A glutamine on one helix of the target, a PIN domain-containing protein from Cyanophyceae, lies where both chains of the starting antibody Fv reach it: VH lays aromatic rings against it, and VL offers it backbone hydrogen bonds. Every structure and binding effect described here is computed, not measured.

Target: MKAIFADTFYWIALINSRDTWHLRAIEVSQELSNSPLIISDGIIDELFAYSSKRGDLMRLKVSELYKIFLKDPNIQIIFYTPEIRQKGIDLYEQRPDKGYSLVDCISMVIMKEIGISEVLTNDKHFAQEGFTILFPE

Starting design: VH: EVQLVESGGGLIQPGGSLRLSCVVSGFTISKYAMSWIRQAPGKGLEWVSVIWYSGNTQYADSVKGRFTISRDSSQNTLYLQMNSLRAEDTAVYYCARLYPVPSAWGQGTLVTVSS VL: DIQMTQSPSPLSASVGDRVTITCQASQDVAFFLNWYQQKPGKAPKLLIHDAFDLQAGVPSRFSGSGSGTDFTFTISSLQPEDIATYYCQQAFSSPITFGGGTKVEIK

Modelled complex:
Amino acid sequence: MKAIFADTFYWIALINSRDTWHLRAIEVSQELSNSPLIISDGIIDELFAYSSKRGDLMRLKVSELYKIFLKDPNIQIIFYTPEIRQKGIDLYEQRPDKGYSLVDCISMVIMKEIGISEVLTNDKHFAQEGFTILFPE
Amino acid sequence: EVQLVESGGGLIQPGGSLRLSCVVSGFTISKYAMSWIRQAPGKGLEWVSVIWYSGNTQYADSVKGRFTISRDSSQNTLYLQMNSLRAEDTAVYYCARLYPVPSAWGQGTLVTVSS
Amino acid sequence: DIQMTQSPSPLSASVGDRVTITCQASQDVAFFLNWYQQKPGKAPKLLIHDAFDLQAGVPSRFSGSGSGTDFTFTISSLQPEDIATYYCQQAFSSPITFGGGTKVEIK
């Protein structure tokens, strides 16, 4: 089975029932429940930052997701190395006219190095770099 | 107002076929995963089949190869084609949108498979 | 497939009693656990989603708690209109699966 990168967008859509994409994300998570997912520690950090000021329930949901990230054999966490971070910074610098975050740049580097082309996001920055976004509209 | 209305149930002999319909109003079925759930008399709820937003389908092992879920977006209607029916398929069949909150269920249509 | 085990089944209680139903998943489902109420001859009605979140219009005497594999549904003070069968359902992975149900009766 081909792996799919799961961007912070996807996890936020899953945990926040008022997110515009919540219903679609729930359906996608069910359909893809046995598919290999890739995340990075950058995605994890963004998710915890998102929840930190959004109340006790949102903070609990993120903590429970993190336990799943550790236990689910279908989910692989790619930890940043100095090399991966530097490649992400290089991409960041090579696109001075784009609004790419460093987390996005490192995610794109990971995807290219692992050879995956699909990402659970609505962020058109990934499409601009030739990746297939799975929440295009 | 969301409404799901099942029809097509009835009495059928083992080995026979039935097609269930679910006419939906209040939302567009092709934008959601749509499911069939069944409940044998006096028993609990059993998932039967789903058609995902993508159009991909999945089936419970007990019905795989015999049942086919489909949808017609122009008529906003969900279908379940049931072939090679068995006595254990006897149940009330519900059409449902399970994944959005709140979920939406029809009132069910009874299928009885008996000699 | 994720198996969902409910207890007790059945359950008898008096009006005003605190009623507790438990649900155990065969694997970690995080908080993706729903609770349904079904009255005789009617379709199931979603009461609680994501283990904790009451649906709009659901009385506050209903509550849910738990995460991972162990979940609890509570009616703080049983009312006559709460006579029904209650089901848990995991929403973590496909195929979705239901608990066997708990029929709540008045003594």

Numbering is sequential along each chain. Binder residues are marked VH or VL, and unmarked residues belong to the target. Each design is compared with the parent, the best design so far.

Imagine a design that differs from the start only by VH Tyr53Arg and VL Ile96Val. How would its affinity compare? Predicted affinity is higher, and this becomes the parent. In CDR-H2, a ring resting on Arg24 gives way to a positive charge beside it, hardly an obvious gain. The CDR-L3 valine grazes Gln30 as the isoleucine did, while VH Tyr99 gains a hydrogen bond to Gln30. That bond may help, but neither mutation can be credited alone.

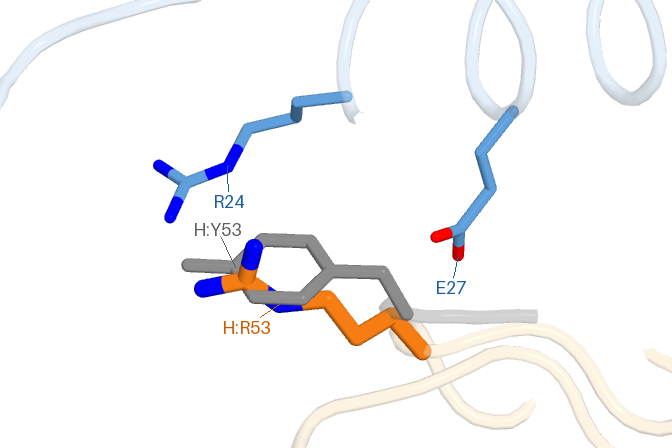
VH Tyr53Arg near Arg24 and Glu27, with the old side chain gray, the new one orange and target residues blue. The close-ups each come from a single predicted structure, whose polar contacts are dashed; the text goes by what most predictions agree on, which may be fewer bonds.

Would VH Arg53Lys with VH Asn56Thr make a stronger or a weaker candidate? Weaker, the prediction suggests. Lysine keeps the positive charge near Arg24, but threonine loses the asparagine's hydrogen bond to Glu31, a plausible cost for CDR-H2.

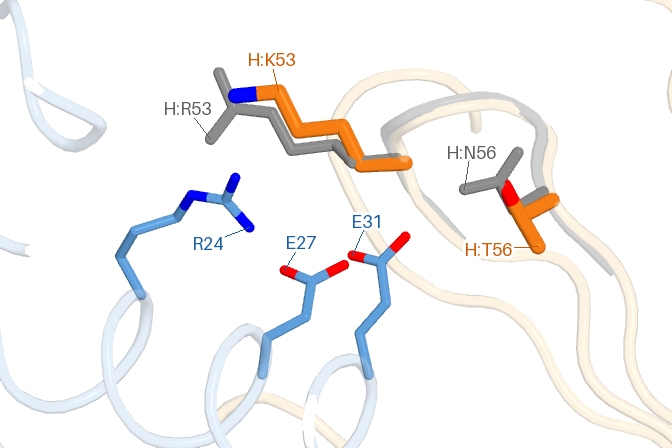
VH Arg53Lys and VH Asn56Thr with target Arg24, Glu27 and Glu31.

Would VH Pro100Gly be a step backward? No, it is a predicted step forward and is carried on. The CDR-H3 proline sits against Leu23, which glycine scarcely reaches. Since contact shrinks, the benefit may come from a freer backbone or less crowding.

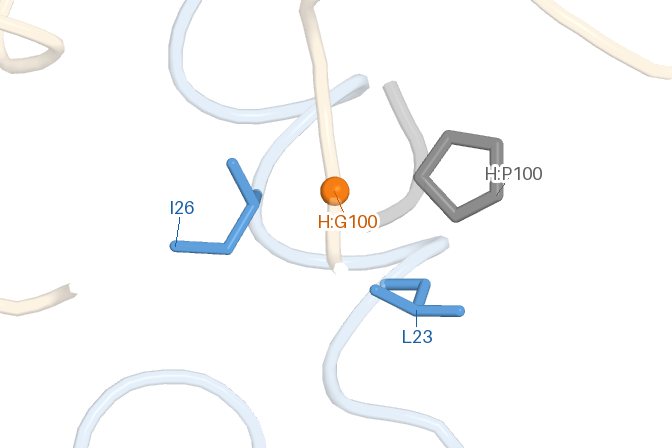
VH Pro100Gly with target Leu23 and Ile26.

True or false: VH Gly100Lys strengthens binding. False; predicted binding gets weaker. Lysine, like glycine, only brushes Leu23, bringing bulk and charge toward a hydrophobic surface for no new interaction. Glycine's advantage over both alternatives suggests that this position favors smallness or flexibility.

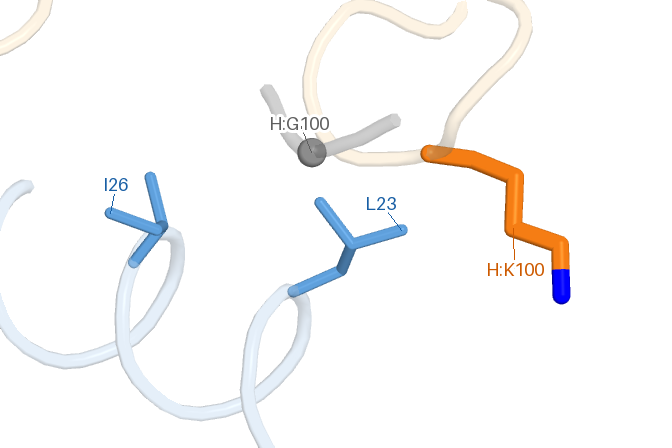
VH Gly100Lys with target Leu23 and Ile26.

Should I prioritize VH Arg53Leu with VL Ser93Thr? No, predicted binding falls sharply. Arginine lies against Arg24, whereas leucine finds no lasting contact. In CDR-L3, threonine gains a hydrogen bond to Ser33, but VL Ser94 loses its backbone bond there and settles against Gln30. Either mutation could be responsible.

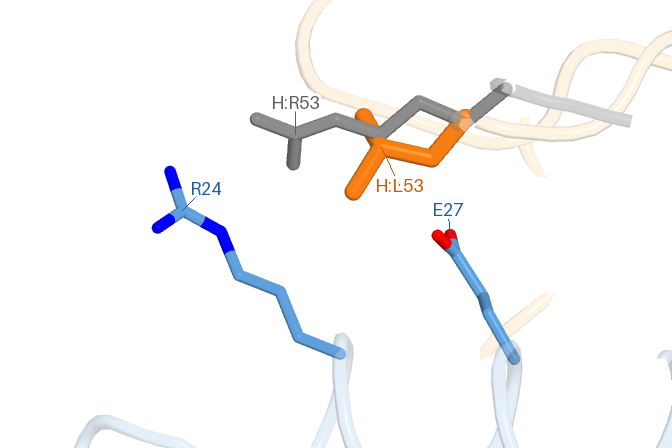
VH Arg53Leu with target Arg24 and Glu27.

Suppose the parent acquires VH Val101Tyr and VL Ala30Glu. How would its affinity compare? Computed affinity is much lower. The CDR-H3 position still meets Leu23, and the CDR-L1 position still meets Ile68. Despite some gains elsewhere, VL Phe32 loses Leu65 and VL Phe52 loses Leu60. The larger side chains, one bringing a charge against Ile68, may unseat VL.

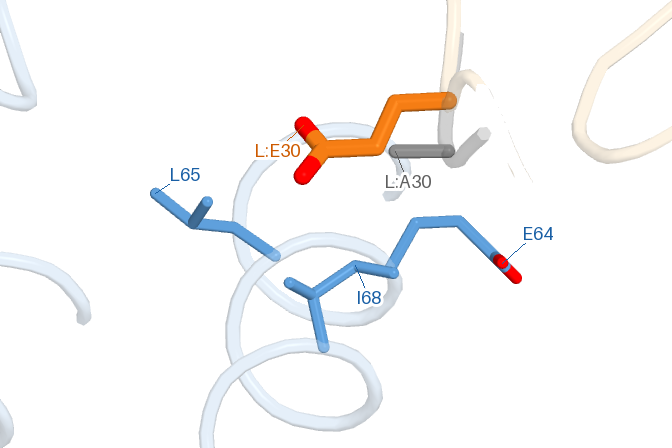
VL Ala30Glu with target Glu64, Leu65 and Ile68.

Is a design with VL Phe31Asp and VL Ser93His a stronger or a weaker candidate? Far weaker, by prediction. The CDR-L1 phenylalanine covers Ile15, Lys61 and Leu65; aspartate offers only a salt bridge to Lys61, and other VL contacts with Leu60, Leu65 and Ile68 lapse. Histidine adds a backbone hydrogen bond to Gln30, but polar gains apparently cannot replace the hydrophobic cover.

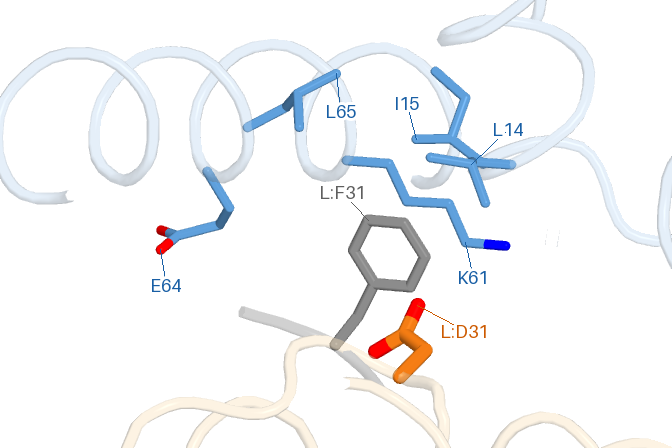
VL Phe31Asp with target Leu14, Ile15, Lys61, Glu64 and Leu65.

Would VH Arg53Phe with VL Phe31Met set the binder back? Yes, modelled binding worsens greatly. The new VH ring still lies on Arg24 and removes the pairing of like charges, but methionine keeps only Lys61, giving up Ile15 and Leu65. VH Val101 also loses Leu23, and VL Asp50 its hydrogen bond to His22. A flexible chain may cover the VL patch less well than a ring, though the VH mutation could share the blame.

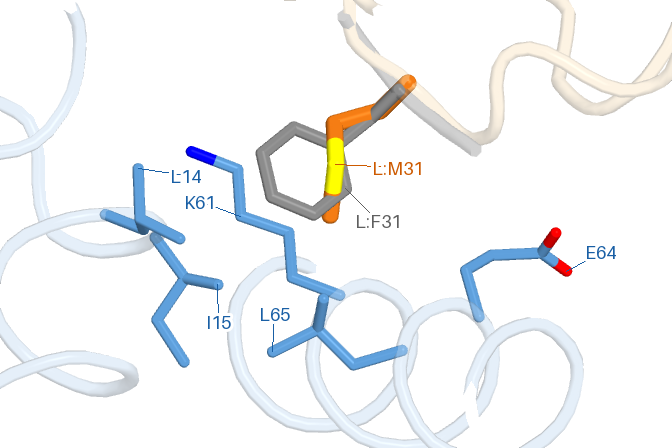
VL Phe31Met with target Leu14, Ile15, Lys61, Glu64 and Leu65.

True or false: VH Tyr99Gln with VL Phe32Thr improves binding. False; binding is expected to be much weaker. The CDR-H3 tyrosine rests on Glu27 and Gln30, and the CDR-L1 phenylalanine on Leu14, Ile26 and Leu65. Their smaller, polar replacements merely skim Leu23 and Ile26, respectively, and VL Asp53 loses its salt bridge to Lys61. Removing both rings probably leaves the interface underfilled.

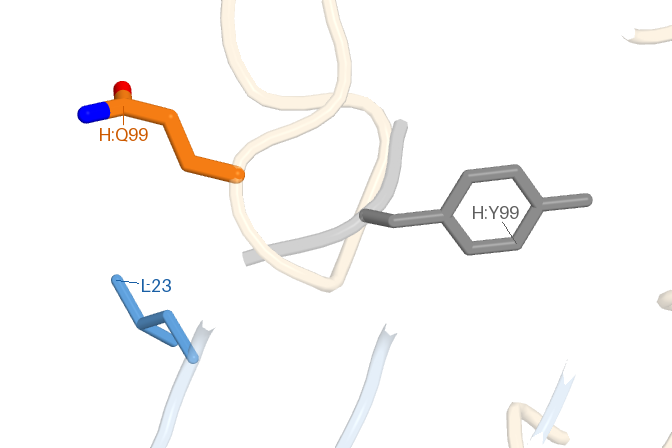
VH Tyr99Gln with target Leu23, the parent superimposed on the new pose.

Does VH Pro102Glu with VL Phe92Leu deserve priority? Yes, predicted binding rises, and both pass into the parent. Neither residue at the CDR-H3 position holds a target contact, and in CDR-L3 leucine trades the ring's packing on Ile68 for glancing contact with Gln30, Ser33 and Ile68. Elsewhere VH Tyr32 gains Leu23, VL Asp28 closes on Lys71 and VL Asp50 on Lys61, while VH Val101 and VL Phe32 lose packing. The benefit may be an indirect resettling, attributable to either mutation or both.

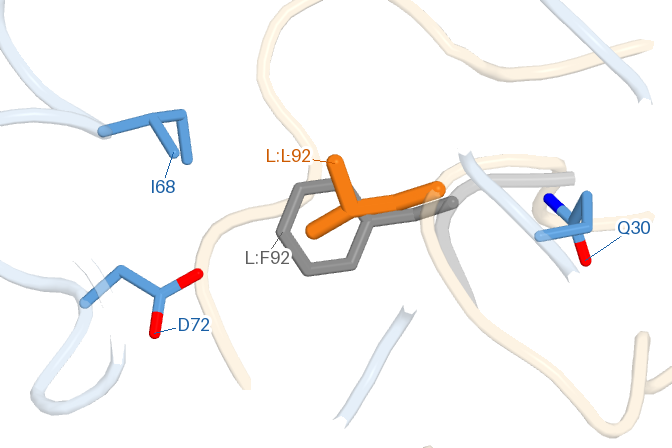
VL Phe92Leu with target Gln30, Ile68 and Asp72.

Picture this parent with VH Ser54Lys and VL Leu92Thr. Where would its affinity stand? Far lower, as predicted. The CDR-H2 serine hydrogen bonds to Glu31, and the leucine makes only light contacts. Lysine might seem a natural partner for Glu31, but the new complex cannot be placed reliably, so its contacts explain nothing.

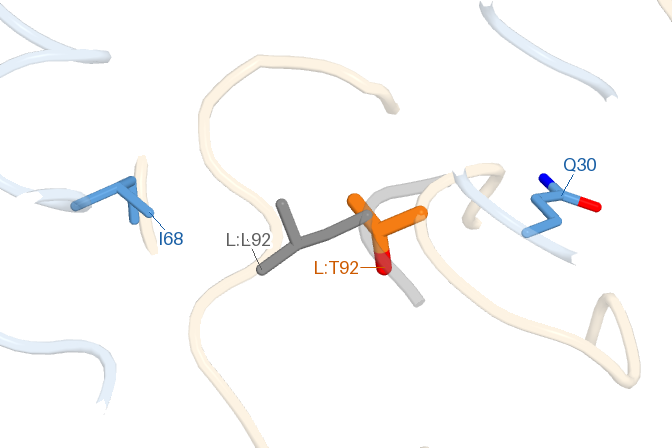
VL Leu92Thr with target Gln30 and Ile68.

Would VL Asp28Ile with VL Asp53Asn bind more strongly or more weakly? Much more weakly, the prediction says. In CDR-L1, isoleucine keeps the packing on Ile68 and Lys71 but cannot form the salt bridge to Lys71. In CDR-L2, asparagine gives up the bridge to Lys61. Together they suggest that these lysines want acidic partners.

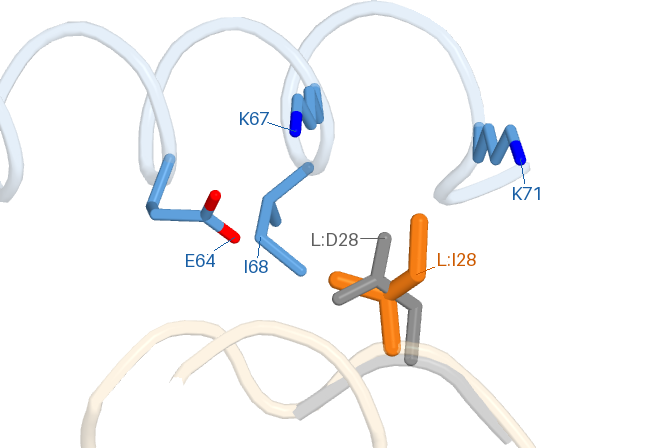
VL Asp28Ile with target Glu64, Lys67, Ile68 and Lys71.

Would VL Ser94Asn be a step backward? No, predicted binding more or less stands still, and the parent stays. This CDR-L3 position loses its packing against Gln30 but keeps its backbone hydrogen bonds to Gln30 and Ser33, which may be why the exchange is tolerated.

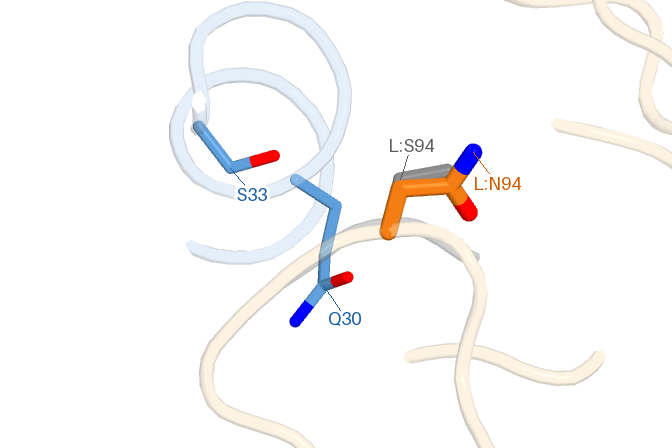
VL Ser94Asn with target Gln30 and Ser33.

True or false: VH Trp52Leu with VL Asp28Val tightens binding. False; computed binding weakens greatly. The mutations remove a broad CDR-H2 ring from Gln30 and Glu31 and the acidic partner from Lys71. Both losses could matter, but the new pose is too uncertain to say what replaces them.

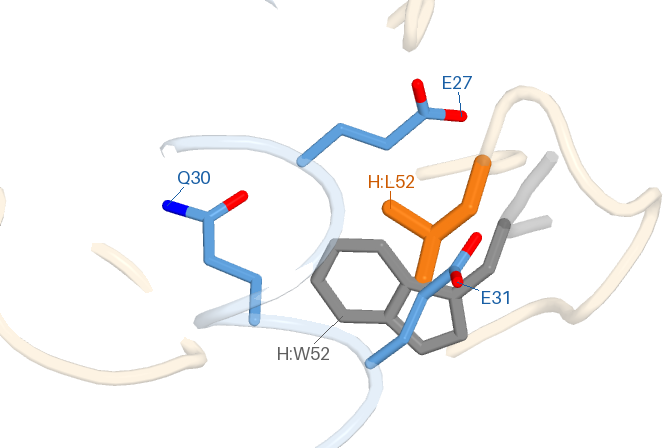
VH Trp52Leu with target Glu27, Gln30 and Glu31.

Should I prioritize VL Phe52Leu when choosing what to make? No, predicted binding drops steeply. The CDR-L2 ring spans Leu57, Leu60 and Lys61, whereas leucine hardly reaches even Leu57, and VL Asp28 loses its packing on Lys71. This lone mutation suggests that being hydrophobic is not enough here without the ring's reach and flat face.

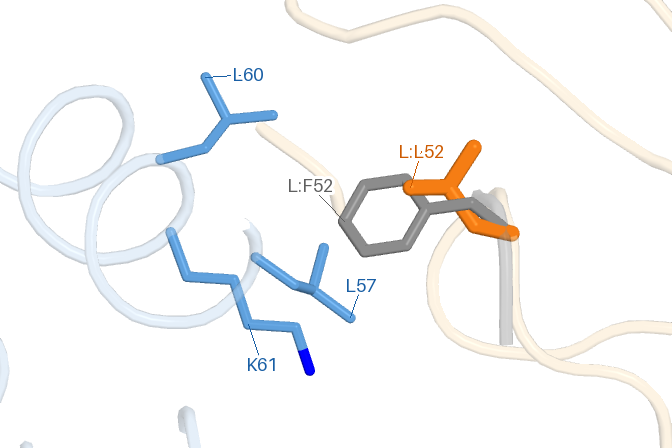
VL Phe52Leu with target Leu57, Leu60 and Lys61.

Imagine adding only VL Phe32Leu and VL Ser94Thr. How would affinity compare? Modelled affinity is far lower. The phenylalanine lightly touches Leu14, Ile26 and Leu65, and leucine only Ile26. Threonine still bonds to Ser33 and Gln30, the latter through the target's backbone, but stops packing on Gln30. VL Ser67 gains a hydrogen bond to Glu64, yet VL packing on Lys61 and Lys71 thins, perhaps reflecting a shift of the chain.

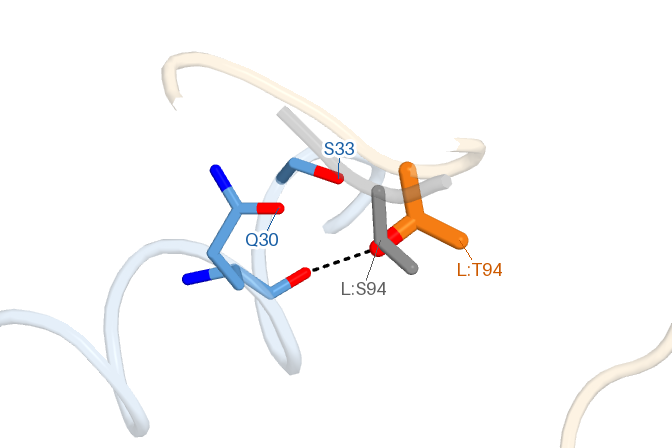
VL Ser94Thr with target Gln30 and Ser33.

Would VH Ser54Thr with VL Phe31Trp be a stronger or a weaker candidate? Much weaker, it is predicted. Threonine keeps the hydrogen bond to Glu31 and adds packing, while tryptophan retains Ile15 and Lys61 and reaches Glu64. However, packing is lost between VH Tyr32 and Leu23, VL Asp28 and Lys71, and VL Ala30 and Glu64. Extra bulk may buy local contact at the expense of overall fit.

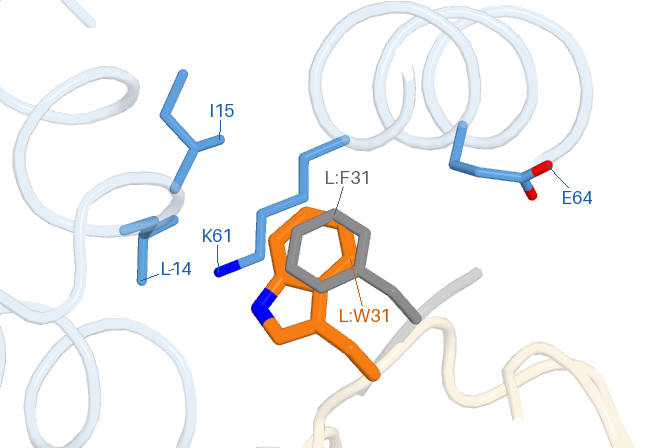
VL Phe31Trp with target Leu14, Ile15, Lys61 and Glu64.

The best design overall carries VH Tyr53Arg, VH Pro100Gly, VH Pro102Glu, VL Phe92Leu and VL Ile96Val, and is predicted to bind far better than the start.

Its sequence: VH: EVQLVESGGGLIQPGGSLRLSCVVSGFTISKYAMSWIRQAPGKGLEWVSVIWRSGNTQYADSVKGRFTISRDSSQNTLYLQMNSLRAEDTAVYYCARLYGVESAWGQGTLVTVSS VL: DIQMTQSPSPLSASVGDRVTITCQASQDVAFFLNWYQQKPGKAPKLLIHDAFDLQAGVPSRFSGSGSGTDFTFTISSLQPEDIATYYCQQALSSPVTFGGGTKVEIK

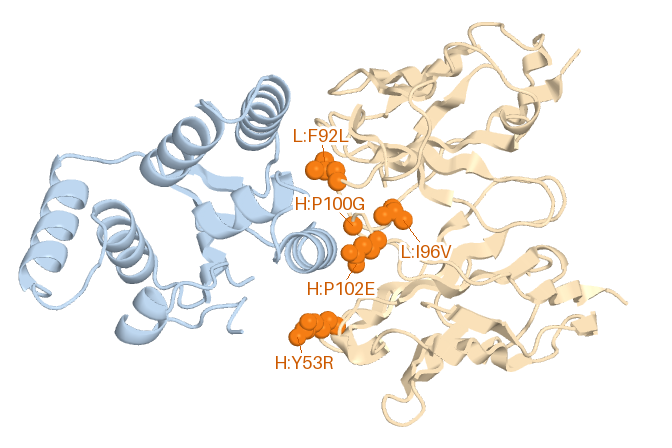
The final complex, with the target pale blue, the binder pale orange and side chains that differ from the start as orange spheres.

Against this target, the predictions favor aromatic rings at VH Trp52 and VH Tyr99 along the Gln30 helix, and small hydrogen bond donors at VH Ser54 and VH Asn56 for Glu31. Backbone bonds tie VH Ala33 to Glu27 and CDR-L3 to Gln30 and Ser33. Glycine does best at VH position 100. VH Arg53, which bridges to Glu137 in the final model, appears preferable despite nearby Arg24, though it is never tested alone.

On the other side, they favor VL Phe31 over Ile15 and Lys61, VL Phe52 over Leu57 and Leu60, and keeping VL Phe32. Acids suit the target's lysines, with VL Asp28 facing Lys71 and VL Asp50 and VL Asp53 facing Lys61. Of these VL preferences, only VL Phe52 is isolated by a single mutation. With that caution, the predictions advise against shrinking these rings, neutralizing the acids, or adding bulk where the loops already fit.